# Mutations in a minibinder against a HEPN domain-containing protein

Target, a HEPN domain-containing protein: MTEDNRRRNLTLELKRSDESWLAAVNLRGLNLNADAVSRAYYAMVHMARAVLLTEGLEARTHSGVATLLNLHFVRAGRLPSSAPRALTQLQGEREAADDDASAIYSQEDVEDIFARALESCQTCRTLLAQDGWLD

Starting minibinder: SKKEKLEEELEENLKQVEISLALQKAQKEASGDDSPEAIRELERRAETNAKQIRKFYAFKIKLVEAQ

Computed backbone of the complex, before any changes:
Amino acid sequence: MTEDNRRRNLTLELKRSDESWLAAVNLRGLNLNADAVSRAYYAMVHMARAVLLTEGLEARTHSGVATLLNLHFVRAGRLPSSAPRALTQLQGEREAADDDASAIYSQEDVEDIFARALESCQTCRTLLAQDGWLD
Amino acid sequence: SKKEKLEEELEENLKQVEISLALQKAQKEASGDDSPEAIRELERRAETNAKQIRKFYAFKIKLVEAQ
Repeated sequence: MTEDNRRRNLTLELKRSDESWLAAVNLRGLNLNADAVSRAYYAMVHMARAVLLTEGLEARTHSGVATLLNLHFVRAGRLPSSAPRALTQLQGEREAADDDASAIYSQEDVEDIFARALESCQTCRTLLAQDGWLD
Repeated sequence: SKKEKLEEELEENLKQVEISLALQKAQKEASGDDSPEAIRELERRAETNAKQIRKFYAFKIKLVEAQ
């Protein structure tokens, strides 16, 4: 992957992360909590993919994203373990919610999920800024 | 500037929160579900929404200012 292509793909992942987060907030405002949680999760996935692209890494699966973050960033002391942990935790919660149409997310559940997702996204964005990847 | 663009996006998203609130209230009124408690809940949800949007853009602006 060329350096120009890597930066372009990283910028696209950041844009998709931002769009997903704002969608999550708007869906919560409509009391569509399951959809809001799904969008918050995807905001983290896109942000994590942007982080992986700084090292030219790509994962084919969402669990692969968390694995690569752990191996190449957490072990290296560049990210806290809480960042990929939030991905793994919310992936499980989202998959359980998708399989049960009767699943109900309380306001407290959504607030906790949003807090964890936003913190993970902001931690990753800070790393990108420090390493010169934000325009 | 990058900061000015983010501020414009912030204001546009806050306007969308107000538009969405107005539409949700109108829907409650049309269906007869517009109790004072229902309206207050819509307003609380919109306030939370606006706070989250402000927090999101404040962080991005902070990073731009640090460049």

All structures and all effects on binding described here came from computational prediction, and none was measured in the laboratory.

Mutant 1. With L63E, the binder ranked far lower than the starting design, which remained the running best. L63, late in the binder's second helix, had rested against target R125 and A129, whereas the mutant could not be placed on the target with any confidence. A glutamate might seem a natural partner for arginine, but the result suggested that this site needed a nonpolar side chain against the alanine and the hydrocarbon stem of the arginine.

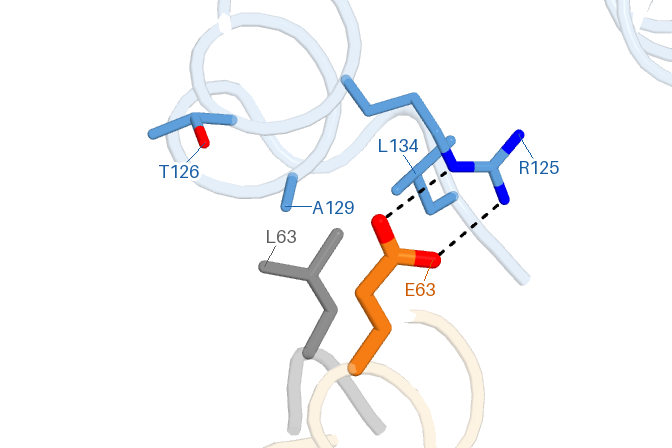
L63E beside target R125, T126, A129 and L134, with the old side chain in gray, the new one in orange and the target's residues in blue. Each close-up shows one of several predicted models, with close polar atoms joined by dashes; the text counts only contacts that most of the models share.

Mutant 2. F59Y and L63M together made a much poorer predicted binder and were not kept. F59, a helical turn before L63, had lain against target Q122 and R125, and the mutant had no reliable binding mode. Both mutations were conservative, one adding a hydroxyl to the ring and the other exchanging a branched side chain for a flexible one. The patch may have been sensitive to shape, although the loss could not be assigned to either mutation alone.

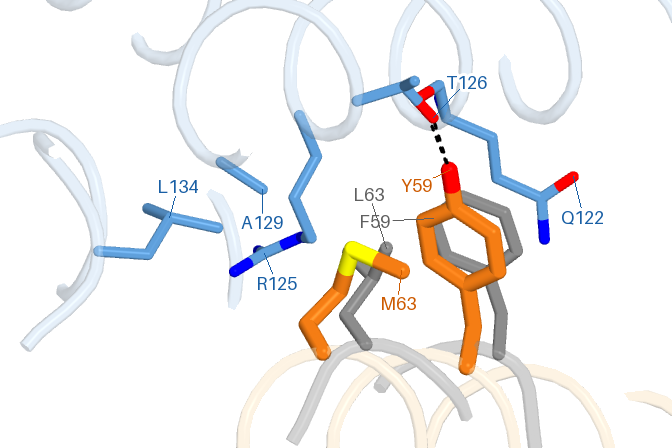
F59Y and L63M with target Q122, R125, T126, A129 and L134.

Mutant 3. The combination of F59M and Q67M was predicted to bind far more weakly, and the starting design stayed in place. Again no dependable complex emerged. Methionine lacked the flat ring that F59 had presented to target Q122 and R125. At the binder's C-terminus, it also lacked the amide of Q67, a residue that had hydrogen-bonded to the backbone of target L134. Either change could have mattered.

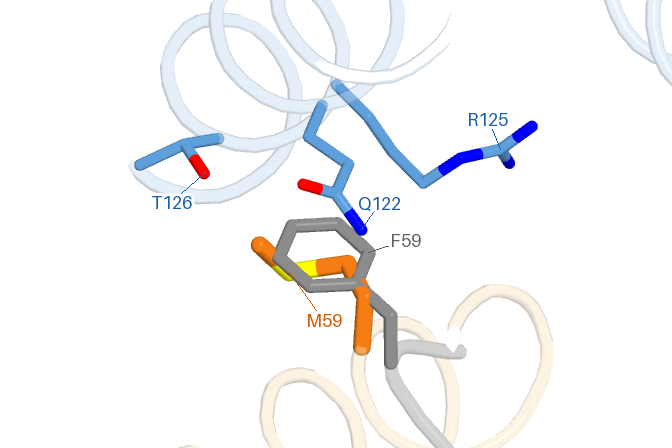
F59M with target Q122, R125 and T126.

Mutant 4. F59G ranked lower than the running best and was dropped. Glycine only grazed target Q122 and no longer lay against R125. A new hydrogen bond from the backbone of binder K55 to target Q122 evidently did not make up the difference. The loss of the ring's contact surface was a likely cause, and glycine also tends to destabilize a helix.

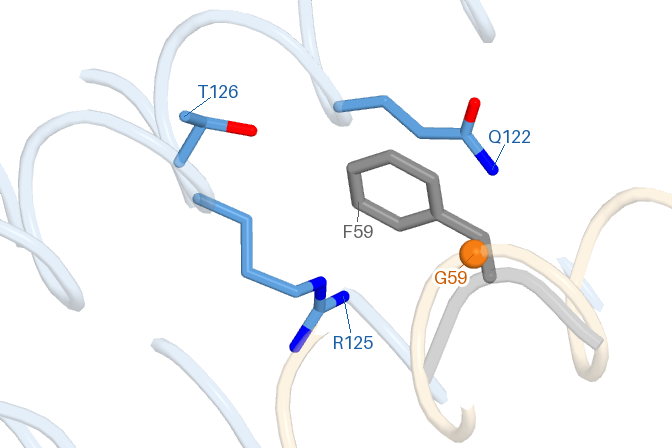
F59G with target Q122, R125 and T126.

Mutant 5. Q52M was predicted to bind more tightly and became the running best. From the middle of the second helix, glutamine had contacted only target V25. Methionine kept that contact and also reached R28 and F114, while binder T48 settled against target R28. A flexible, nonpolar side chain probably suited a surface formed by a valine, an aromatic ring and an arginine stem better than an amide, which is costly to remove from water.

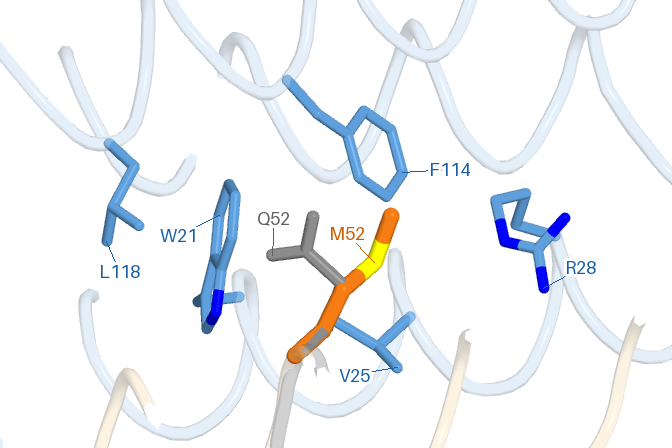
Q52M with target W21, V25, R28, F114 and L118.

Mutant 6. Adding T48N to the Q52M design gave a poorer predicted binder, so threonine was retained. T48, a turn before M52, had leaned on target R28, but asparagine made only glancing contact with R28 and E111. The methyl-bearing threonine may have fitted against the arginine more snugly than the more polar asparagine could.

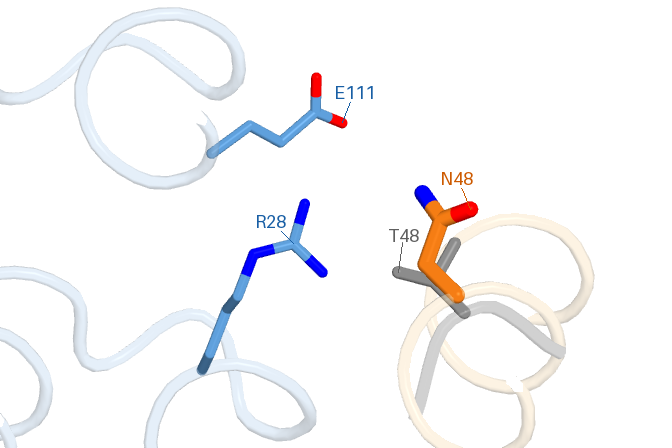
T48N with target R28 and E111.

Mutant 7. N13E, in the binder's first helix, ranked lower and was set aside. Asparagine had just brushed target L22, and the longer glutamate made fuller contact with it. More contact was therefore not enough. A plausible reason was that a carboxylate beside a leucine gave up some of its hydration without gaining a charged partner.

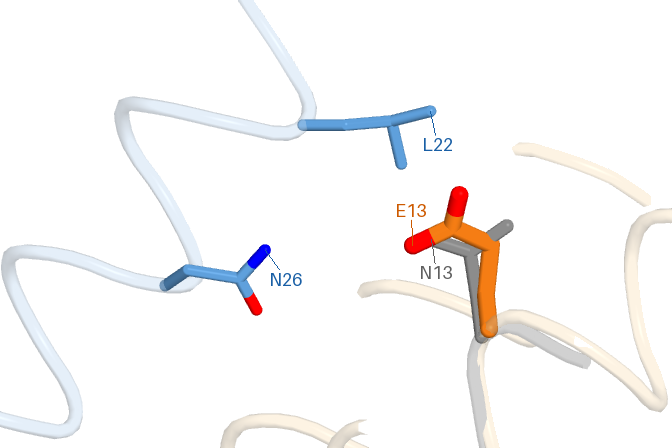
N13E with target L22 and N26.

Mutant 8. Predicted binding was far weaker with F56E and L63I, and neither was carried forward. F56, central to the binding face of the second helix, had been seated against target D18, W21 and L22, while L63 touched R125 in the running best. The mutant's position on the target was uncertain. Replacing an aromatic ring with a negative charge beside an aspartate and hydrophobic residues was an obvious suspect. Isoleucine also changed the shape at position 63, however, so the effects could not be separated.

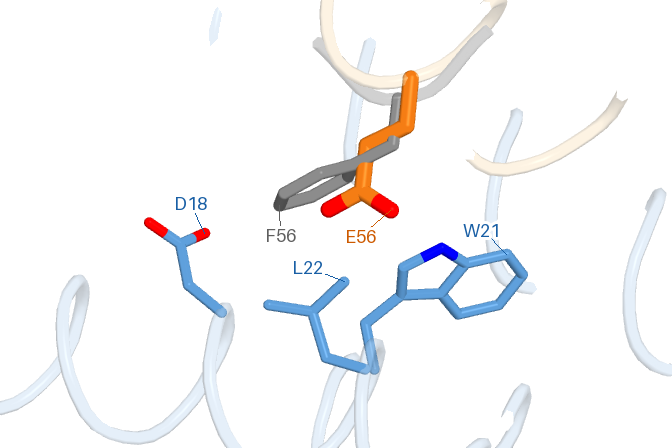
F56E with target D18, W21 and L22, the mutant laid onto the pose of the earlier design.

Mutant 9. R45Q ranked about level with the running best, which was left unchanged. R45, earlier in the second helix, had lain along the target loop region at G29 and N31, and its backbone had hydrogen-bonded to target R28. Glutamine gave up the contacts with G29 and N31 but kept the backbone bond. The arginine side chain thus appeared to contribute little at this edge of the interface.

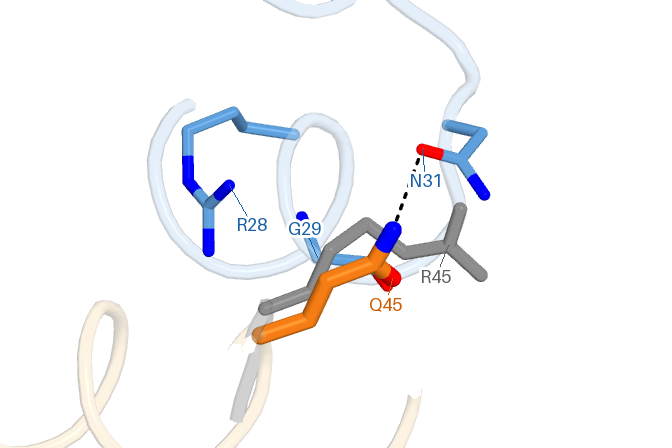
R45Q with target R28, G29 and N31.

Mutant 10. The pair I53A and K60R, both in the second helix, ranked far lower and was discarded. I53 had pressed against target V25, whereas alanine made no lasting contact with the target, and binder T48 also lost its contact with R28. Arginine at position 60 behaved much as lysine had, forming a salt bridge with target D18 while lying against the like-charged R125. The contacts pointed to lost hydrophobic packing at position 53, though a cost from the bulkier arginine could not be excluded.

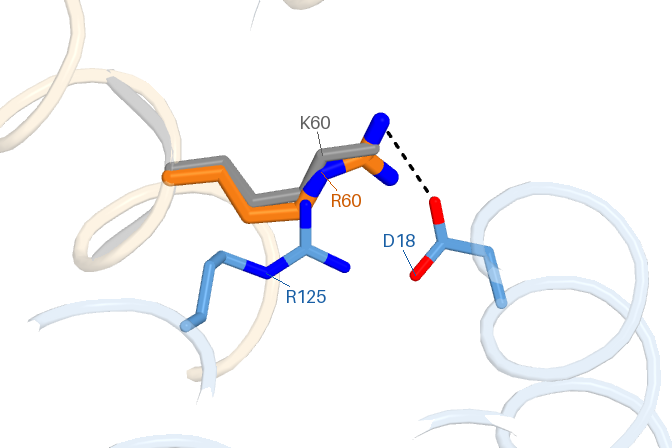
K60R with target D18 and R125.

Mutant 11. N13Q with N49T produced a better predicted binder, and both joined Q52M in the running best. In the first helix, Q13 lightly touched target L22 and N26, and it lacked the charge of the glutamate tried earlier. In the second helix, N49 had contacted target V25 and hydrogen-bonded to its backbone and to R28. Threonine kept only the packing against V25, and the contact between binder T48 and target R28 also disappeared. The contacts did not readily explain the gain. Threonine's methyl group may have suited the valine, but neither mutation was tested alone.

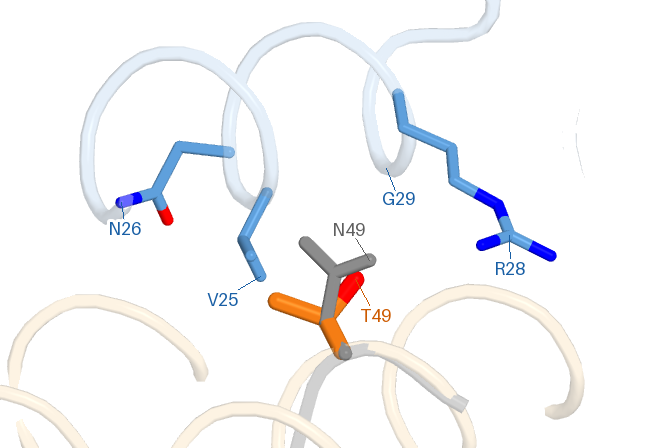
N49T with target V25, N26, R28 and G29.

Mutant 12. When F59N and K60I were introduced, the design was predicted to bind more weakly than the new running best, and both were rejected. Asparagine still met target Q122 but no longer R125. Isoleucine stayed against R125 and removed the neighboring positive charges' proximity, at the price of the salt bridge with target D18. The lost ring, the lost ion pair or both could have accounted for the decline.

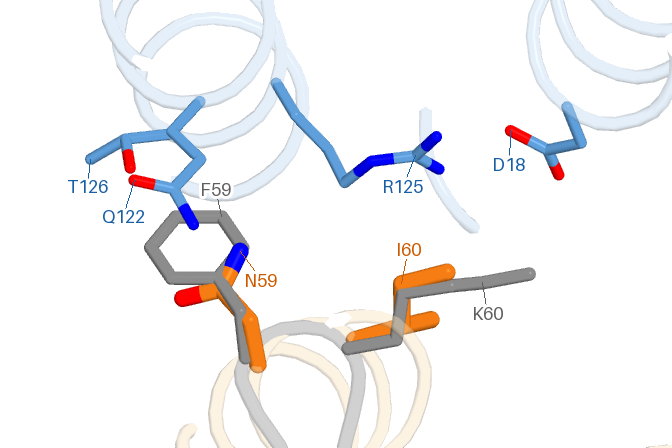
F59N and K60I with target D18, Q122, R125 and T126.

Mutant 13. R45S and F59L yielded a much poorer predicted binder, leaving the running best as it was. R45 had hydrogen-bonded to the backbone of target G29, whereas serine bonded through its own backbone to R28. Leucine retained the contacts of F59 with target Q122 and R125, and binder T48 and T49 gained, respectively, packing and a hydrogen bond with R28. Little in these contacts accounted for so large a drop. Since position 45 had earlier tolerated glutamine, suspicion fell on the loss of the flat ring at 59, but serine's part remained unknown.

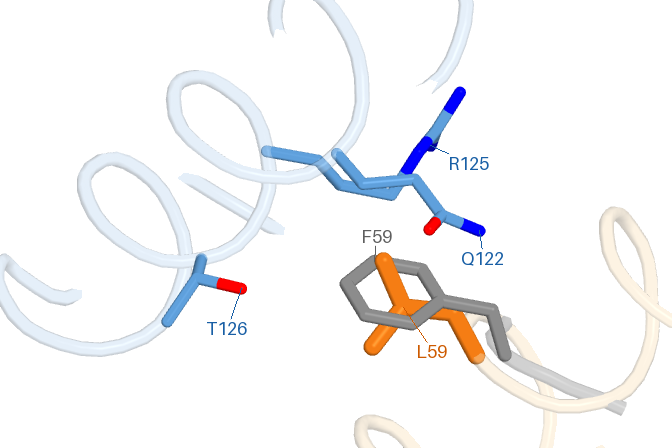
F59L with target Q122, R125 and T126.

Mutant 14. E47K and K62S left the ranking essentially unchanged and were not adopted. Both positions lay in the second helix, and neither engaged the target consistently before or after mutation. Reversing one charge and removing another probably mattered little because these side chains lay outside the interface.

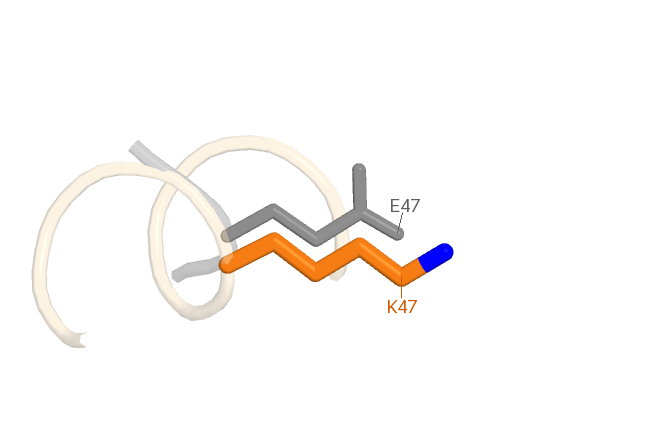
E47K, with no target residue close enough to be drawn.

Mutant 15. A50V was predicted to bind about as well as the running best, so alanine stayed. Although position 50 sat next to T49 in the second helix, neither alanine nor valine made persistent contact with the target. The added hydrophobic bulk apparently had no target surface to cover.

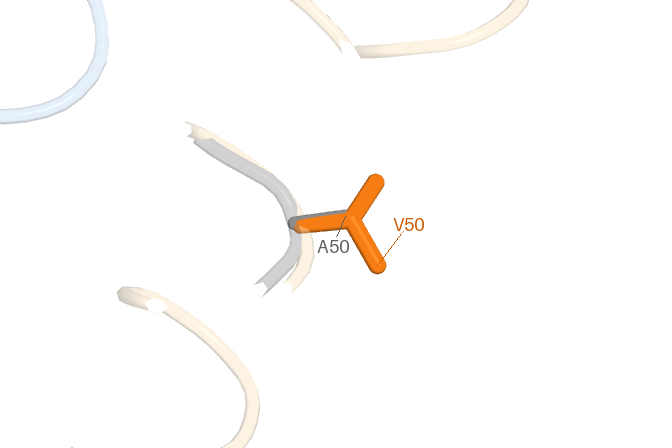
A50V, with no target residue close enough to be drawn.

Mutant 16. With F59H, the binder ranked about the same, and the running best kept its phenylalanine. Histidine preserved the contacts with target Q122 and R125 and added a hydrogen bond to T126. This suggested that a flat ring of suitable size mattered more here than hydrophobicity alone. The new hydrogen bond brought no evident gain, perhaps because it only repaid the cost of desolvating a polar ring.

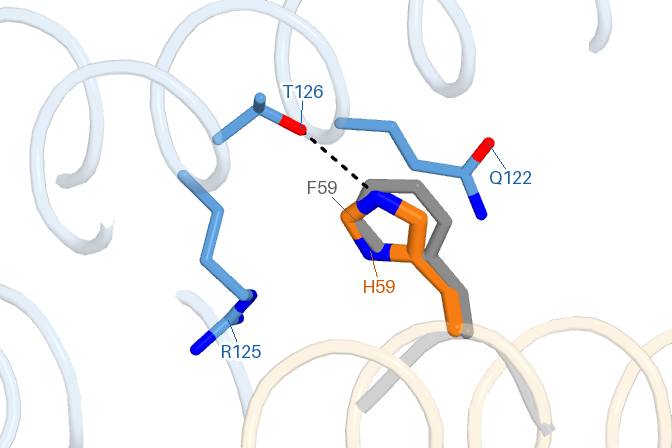
F59H with target Q122, R125 and T126.

The best design overall was mutant 11, carrying N13Q, N49T and Q52M. It ranked far higher than the starting design, and its interface was predicted with confidence.

Final minibinder: SKKEKLEEELEEQLKQVEISLALQKAQKEASGDDSPEAIRELERRAETTAKMIRKFYAFKIKLVEAQ

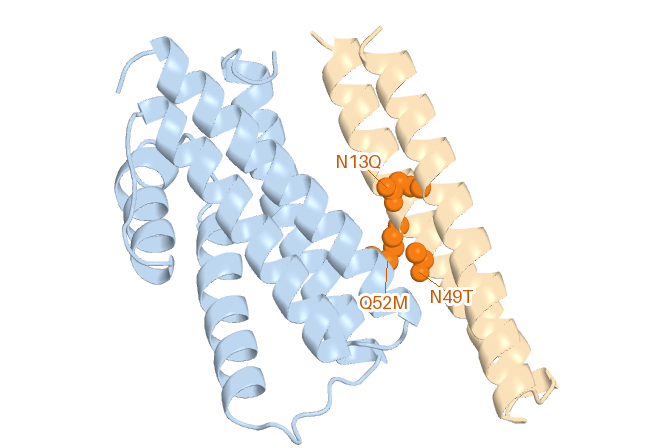
The whole final complex, with the target in pale blue, the binder in pale orange and the side chains that differ from the start as orange spheres.

For this target, the predictions favored an interface carried by the binder's second helix, with largely nonpolar side chains along one face. Methionine at 52, reaching target V25, R28 and F114, was the only improvement traced to a single mutation. T49 and I53 also covered target V25, F56 sat against D18, W21 and L22, and Y57 adjoined L22. Farther along, the favored arrangement was a compact aromatic ring at 59, phenylalanine or histidine, against target Q122 and R125, and leucine at 63 against R125 and A129. K60 supplied a salt bridge to target D18. The support for I53, F56 and K60 came from their contacts and from double mutants, so their individual weights remained uncertain.

The predictions argued against glutamate at binder positions 13 and 63, and probably 56, against asparagine at 48, and against giving up the ring at 59. Even conservative replacements of L63 appeared only in much poorer predicted binders, though always alongside another mutation. The mutations tried at 47, 50 and 62, away from the target, and glutamine at 45 were tolerated but offered no predicted gain.